# Side-chain swaps in a nanobody against a DUF2384 protein

The surface covered by this nanobody combined a hydrophobic patch on helices, an acidic stretch beside it, and loops with exposed backbone. It belonged to a DUF2384 domain-containing protein from Gammaproteobacteria.

Target sequence: MVMPRRLIMTSSTARVFRPSRRHKKGKGRGGFDPAGIFARLGLVASNREELVAEIRHGLPVNVIDKLTKELAISQQVLLQIIALPTATLTRRRAQKRLTPQESDRVYRVATAYRAALQLFEGDSEAARHWLTEPAKALGGNTPLQHLDTEAGADEVQDLIGRLEHGVIT

Starting nanobody: QVQLQESGGGLVQPGGSLRLSCAASGSIFRYARVGWYRQAPGKQREPVAISTPRGTTYYAEPVKGRFTISRDNAQNKVYLQMNSLKPEDTAVYYCWLLDMLDPSESWGQGTQVTVSS

A model of the two together, with the target as the first chain:
């Protein structure tokens, strides 16, 4: 075995590379929304069960506006990712809520943003840049573009996980 | 892809100090994890200190309190201040960079640090 460096680095350096334990002192709510991302989007949830209930009820339509602001992207870009036509959004604004299916797609994007923000330790400019930069690991697509399917979102989350642990494959 | 050049190694007595420097090419340094690994004769390369893009620092247990990593994103440089050096710190020190935008590792050629009485 020439180099178990990846395994040794993961096992022996895991504590060296894991700042979140030291920076999360004083967080007493179990870390459900540690960066406050869901709260900033207007989601009233303190745990996963409440979040699922919010999604099943349908998220408030203004989550679209809040998420585009958080990501610093146009509404058109977000609507393409969540497959929400402009005419449909107009109807949702009159109804004031998204459907559960639309809400789930919004949650998928919000979750990826939260993970990217954690990767860059709260640096929103770096997280946004990462999400919009083409990556060879994603076949030349941006992480944001990959969020249009569950499989693509899983790929983005896996990539973030590899980056958080210093693993390159 | 990214080229890394170390400097500052040398021979020093126990208890002495050295400062390693590493210059990185390219524009991605701000978005990279950067740091130092070392390899002693007959041993595997091991992490020493790492700085995240935001400037959070991590240290291997044997060097905590003695070594300080710092980075200069404006000049694409990372430094390792090594104080209270011990013979056990004798190794080749490598600059390391993880490009987080288009994930890949880059390594310097290494600089020798020898701590000897």
């Amino acid at each position: 075995m020439v180099m178990p460096r990846r395994l040794i680095m993961t096992s022996s350096t895991a504590r060296v590379f894991r700042p979140s334990r030291r920076h999360k002192k004083g967080k007493g709510r179990g870390g459900f929304d540690p960066a406050g991302i869901f709260a900033r989007l207007g989601l009233v949830a303190s745990n996963r069960e409440e979040l699922v209930a919010e999604i099943r009820h349908g998220l408030p339509v203004n989550v679209i506006d809040k998420l585009t602001k958080e990501l610093a992207i146009s509404q058109q870009v977000l609507l393409q990712i969540i497959a929400l036509p402009t005419a449909t959004l107009t109807r949702r604004r009159a109804q004031k809520r998204l459907t559960p299916q639309e809400s789930d797609r919004v949650y998928r994007v919000a979750t990826a943003y939260r993970a990217a923000l954690q990767l860059f330790e709260g640096d929103s400019e770096a997280a946004r840049h990462w999400l919009t930069e083409p990556a060879k690991a994603l076949g030349g697509n941006t992480p944001l573009q990959h969020l249009d399917t569950e499989a693509g979102a899983d790929e983005v989350q896996d990539l973030i996980g590899r980056l958080e642990h210093g693993v390159i494959t | 892809q990214v080229q890394l050049q170390e400097s500052g190694g040398g021979l020093v007595q126990p208890g002495g100090s050295l400062r390693l420097s590493c210059a990185a090419s390219g524009s991605i340094f701000r978005y990279a994890r950067v740091g130092w690994y070392r390899q002693a004769p007959g041993k595997q390369r091991e992490p020493v200190a790492i700085s995240t893009p935001r400037g959070t620092t991590y240290y291997a247990e044997p060097v905590k309190g003695r070594f300080t990593i710092s980075r200069d994103n404006a000049q694409n440089k990372v430094y390792l201040q090594m104080n209270s050096l011990k013979p056990e710190d004798t190794a080749v020190y490598y600059c390391w960079l993880l490009d987080m935008l288009d994930p890949s590792e880059s390594w310097g050629q290494g600089t020798q640090v020898t701590v000897s009485s």

Numbering runs sequentially along each chain, without an antibody scheme. At the start, the nanobody's CDR3 loop lay across target Leu119, Trp130, Leu159 and Leu163, while CDR1 and CDR2 met the acidic Glu121, Asp123 and Glu125. Each mutant carried one swap and was compared with the baseline, the best design up to that point. All structures and outcomes here were computed, so they are plausible predictions that remain untested.

## R30Q

Predicted affinity fell sharply with R30Q in CDR1. Binder Arg30 had formed salt bridges with target Asp123 and Glu125, which neutral glutamine cannot make. The mutant gave no reliable pose, so lost charge pairing was only an inferred cause.

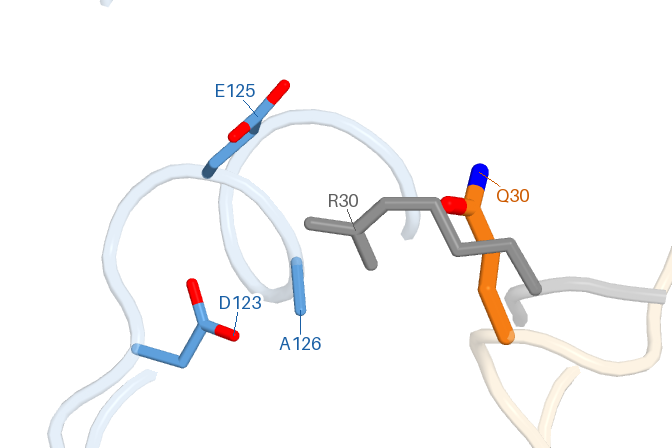
R30Q near target Asp123, Glu125 and Ala126, with the old side chain gray, the new one orange and target residues blue. Throughout, dashed lines are the polar contacts of just the one model drawn; the text follows the consensus of the predictions, so the two can differ.

## P103G

P103G in CDR3 left computed binding about level, and the baseline stayed. Binder Pro103 had rested against target Leu159 and Leu163, whereas glycine only grazed Leu163. The pose shifted, costing binder Asp102 its hydrogen bond to the target Lys136 backbone but bringing binder Met100 onto target Phe120. These and other exchanges may have cancelled out.

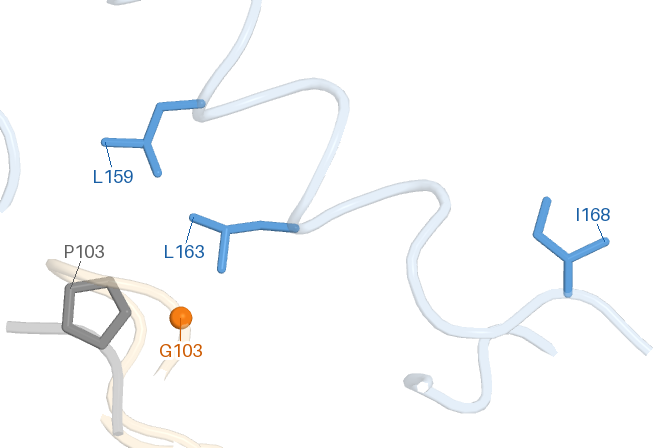
P103G beside target Leu159, Leu163 and Ile168.

## Y58M

With Y58M in CDR2, predicted affinity rose, and this mutant became the baseline. Binder Tyr58 had lain against target Phe17 and Pro19, while methionine kept only Phe17. The nanobody also resettled so that its Met100 reached target Phe120. A flexible hydrophobic side chain may have allowed a better fit elsewhere.

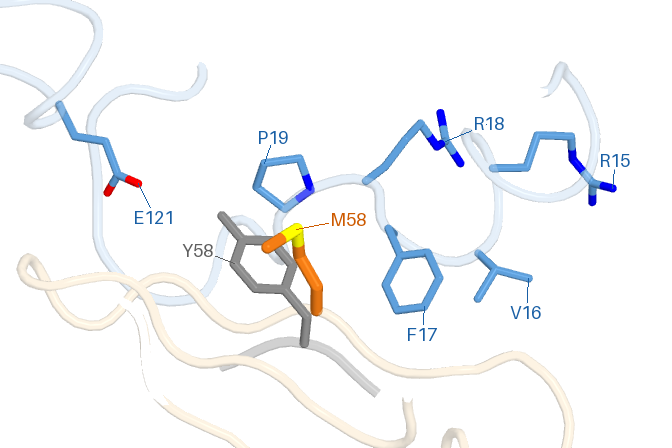
Y58M with the target stretch from Arg15 to Pro19, and Glu121.

## R33T

The predicted effect of R33T in CDR1 was negative. Binder Arg33 had hydrogen-bonded to the backbone of target Leu163. In the shifted pose, threonine made no lasting target contact, probably because it was too short to span the gap.

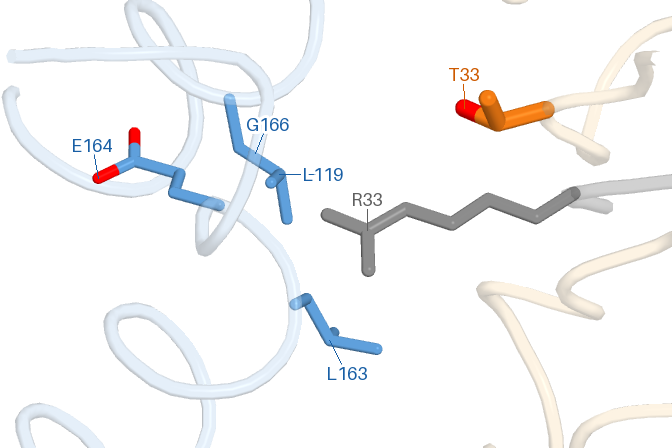
R33T near target Leu119, Leu163, Glu164 and Gly166.

## R33H

Computed binding went down steeply for R33H. No dependable pose emerged to show what became of binder Arg33's bond to target Leu163. Histidine, like threonine, lacks arginine's reach and steady positive charge, which could account for both results.

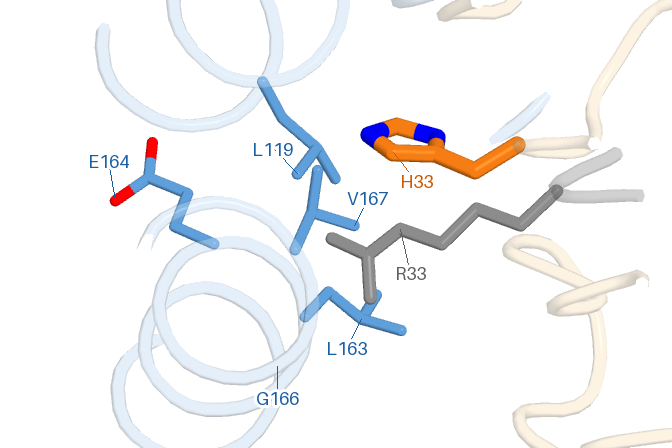
R33H near target Leu163, Glu164, Gly166 and Val167.

## Y31V

Y31V in CDR1 had a strongly negative predicted effect. In this baseline, binder Tyr31 hydrogen-bonded to target Glu125 and leaned on Ala126 and His129. Valine kept that packing and added target Phe120 and Trp130, but lost the hydrogen bond. As the pose moved, binder Arg33 also lost its bond to target Leu163. The added hydrophobic contacts apparently could not compensate.

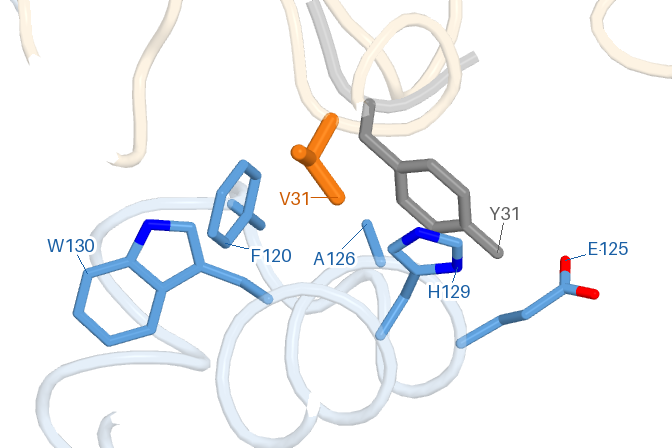
Y31V among target Phe120, Glu125, Ala126, His129 and Trp130.

## M100N

A large fall in predicted affinity followed M100N in CDR3. Binder Met100 had nestled among target Leu119, Phe120 and Leu163, with its backbone hydrogen-bonded to Trp130. The mutant could not be placed with confidence, but a short polar amide was presumably a poor match for so oily a patch.

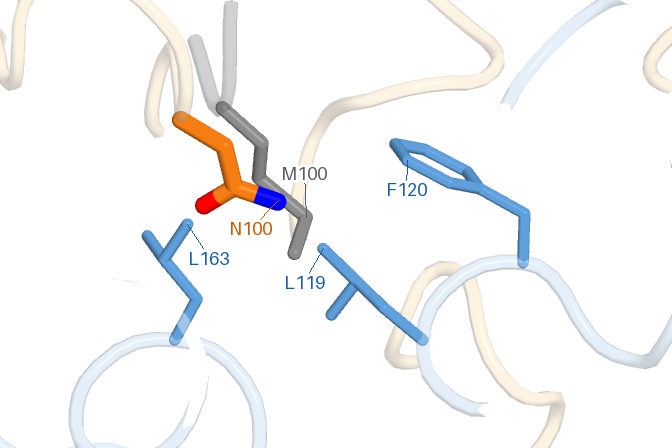
M100N at target Leu119, Phe120 and Leu163.

## Y31H

For Y31H, computed binding went far down. Binder Tyr31's contacts with target Glu125, Ala126 and His129 gave way to an uncertain pose. Together with the valine result, this suggested that neither hydrophobicity nor a smaller ring could replace tyrosine's ring and far-reaching hydroxyl.

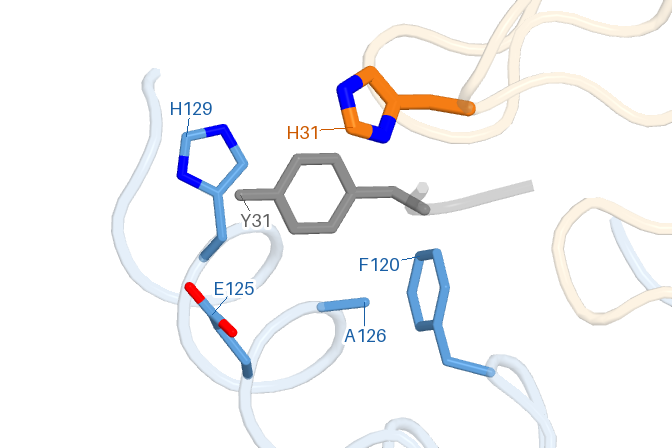
Y31H beside target Phe120, Glu125, Ala126 and His129.

## L98T

Predicted affinity fell heavily with L98T in CDR3. Binder Leu98 had touched target Ile168, and the mutant had no trustworthy pose. Smaller, more polar threonine may have weakened that packing or disturbed the loop, though the contact alone hardly explained so large a loss.

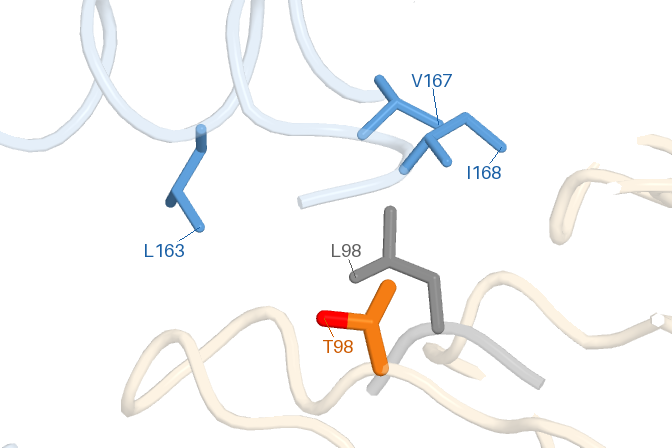
L98T near target Leu163, Val167 and Ile168.

## T52K

The predicted effect of T52K in CDR2 was strongly negative. Binder Thr52 had both hydrogen-bonded to and pressed against target Glu121, whereas lysine kept only the packing. The pose shifted, and gains such as a salt bridge from binder Arg33 to target Glu164 did not make up the loss. A compact hydroxyl seemed to suit Glu121 better here than a long side chain of opposite charge.

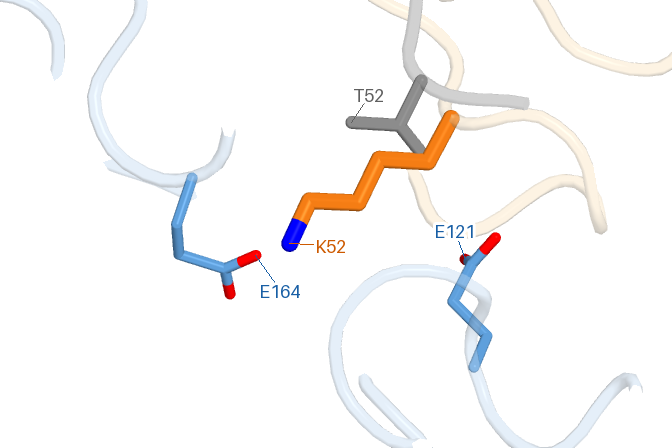
T52K with target Glu121 and Glu164.

## R30G

R30G sent computed binding down. In this baseline, binder Arg30 only brushed target Glu125, and glycine held no stable contact. The shifted pose even added packing elsewhere, so the contacts explained little. Lost long-range attraction to the acidic stretch, or a floppier loop, may have contributed.

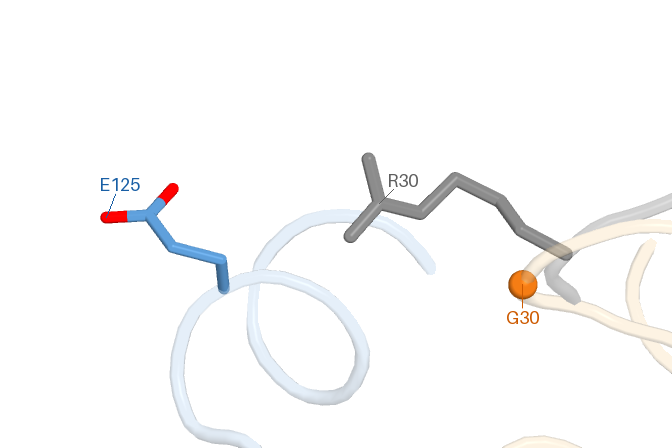
R30G near target Glu125.

## M100L

With M100L, predicted affinity fell. Leucine preserved binder Met100's contacts with target Phe120 and Leu163 and its backbone bond to Trp130, but no longer reached Leu119. The pose moved, and binder Arg33 gained a salt bridge to target Glu164. Since asparagine had fared much worse, both hydrophobicity and methionine's unbranched length probably mattered.

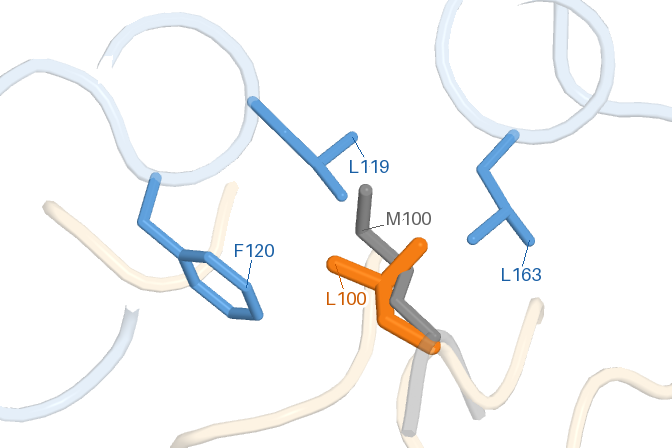
M100L at target Leu119, Phe120 and Leu163.

## R54K

Computed binding went up with R54K in CDR2, which joined Y58M in the baseline. Binder Arg54 had hydrogen-bonded to the backbones of target Glu121 and Gly122 and lain against Glu121 and Asp123. Lysine kept only the Glu121 contacts, while a shift brought binder Tyr31 to rest on target Glu125. A slimmer positive group may have fitted more easily, but the contacts did not settle the reason.

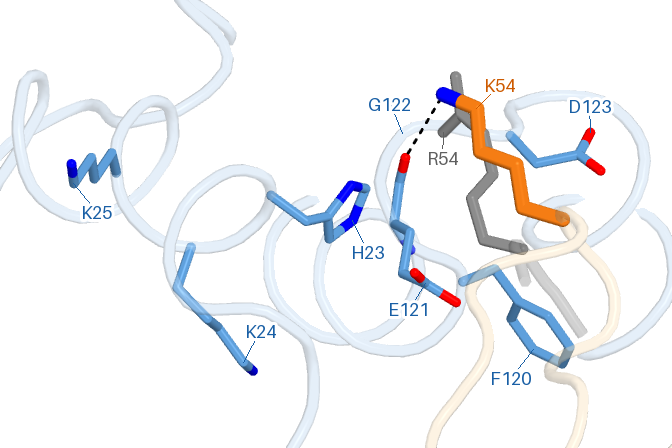
R54K with target residues His23 to Lys25 and Phe120 to Asp123.

## R30N

R30N brought a steep fall in predicted affinity. In the new baseline, binder Arg30 formed salt bridges with target Asp123 and Glu125, whereas asparagine found no steady partner. The altered pose also parted binder Tyr31 from target Glu125 and binder Pro53 from target Phe120. Every replacement here had removed the positive charge, making that the likely common cause.

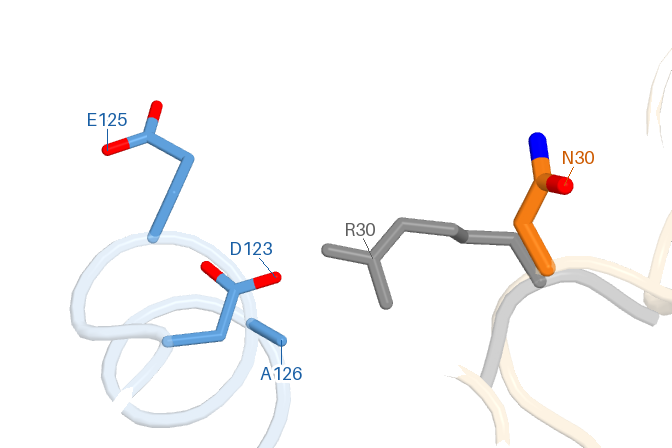
R30N near target Asp123, Glu125 and Ala126.

## L101N

The predicted effect of L101N in CDR3 was positive, and the swap was kept. Binder Leu101 had sat against target Trp130, Glu133, Ala135 and Pro143. Asparagine retained only Trp130, but added a hydrogen bond to its backbone. In the shifted pose, binder Asp102 traded its bond to the target Lys136 backbone for a backbone-to-backbone bond with Ala137, and binder Lys54 lost its bond to target Glu121. An amide seemed well suited to this edge of the patch, where backbone groups were accessible.

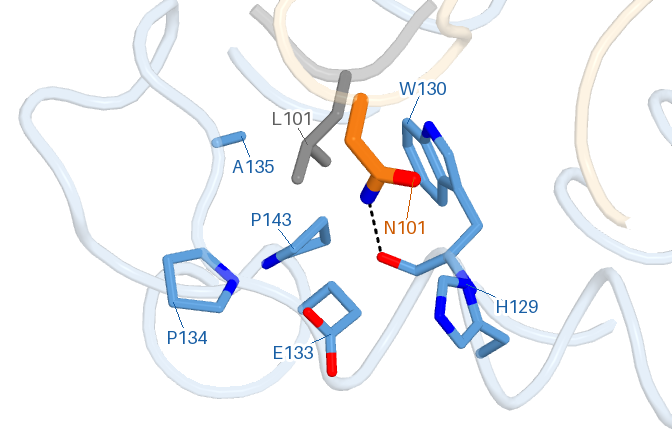
L101N among target His129, Trp130, Glu133, Pro134, Ala135 and Pro143.

## Y58M, R54K and L101N together

The best design carried Y58M, R54K and L101N. Its predicted affinity was far above the starting nanobody's, and its interface was modelled with confidence.

Final nanobody: QVQLQESGGGLVQPGGSLRLSCAASGSIFRYARVGWYRQAPGKQREPVAISTPKGTTMYAEPVKGRFTISRDNAQNKVYLQMNSLKPEDTAVYYCWLLDMNDPSESWGQGTQVTVSS

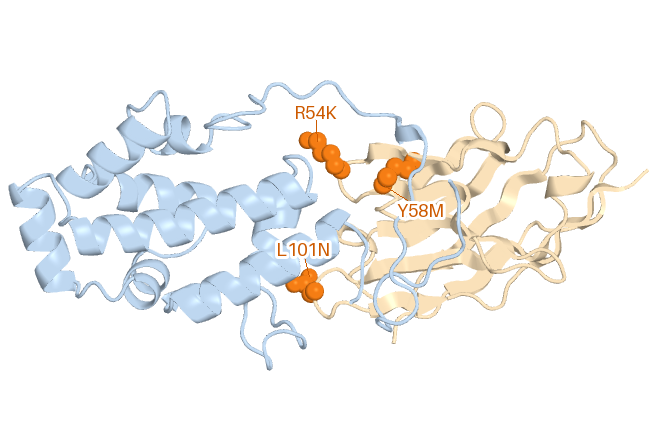
The final complex, with the target pale blue, the binder pale orange and the Y58M, R54K and L101N side chains as orange spheres.

## What the target wanted from a binder

Along the acidic stretch, the predictions favored binder Arg30 for pairing with target Asp123 and Glu125, Tyr31 against target Ala126 and His129, and the small hydroxyl of Thr52 at target Glu121. Lysine was preferred to arginine at binder position 54.

At the hydrophobic patch, they favored the long, nonpolar binder Met100 against target Leu119 and Phe120. Around it, binder Arg33 and Asn101 supplied hydrogen bonds to the backbones of target Leu163 and Trp130, respectively. The hydrophobic binder residues Met58 and Leu98 were also preferred, although neither was among the final design's contacts, and position 103 tolerated glycine.

The predictions argued against removing the charge at binder position 30, shortening 31 or 33, putting lysine at 52, or placing small polar side chains at 98 or 100.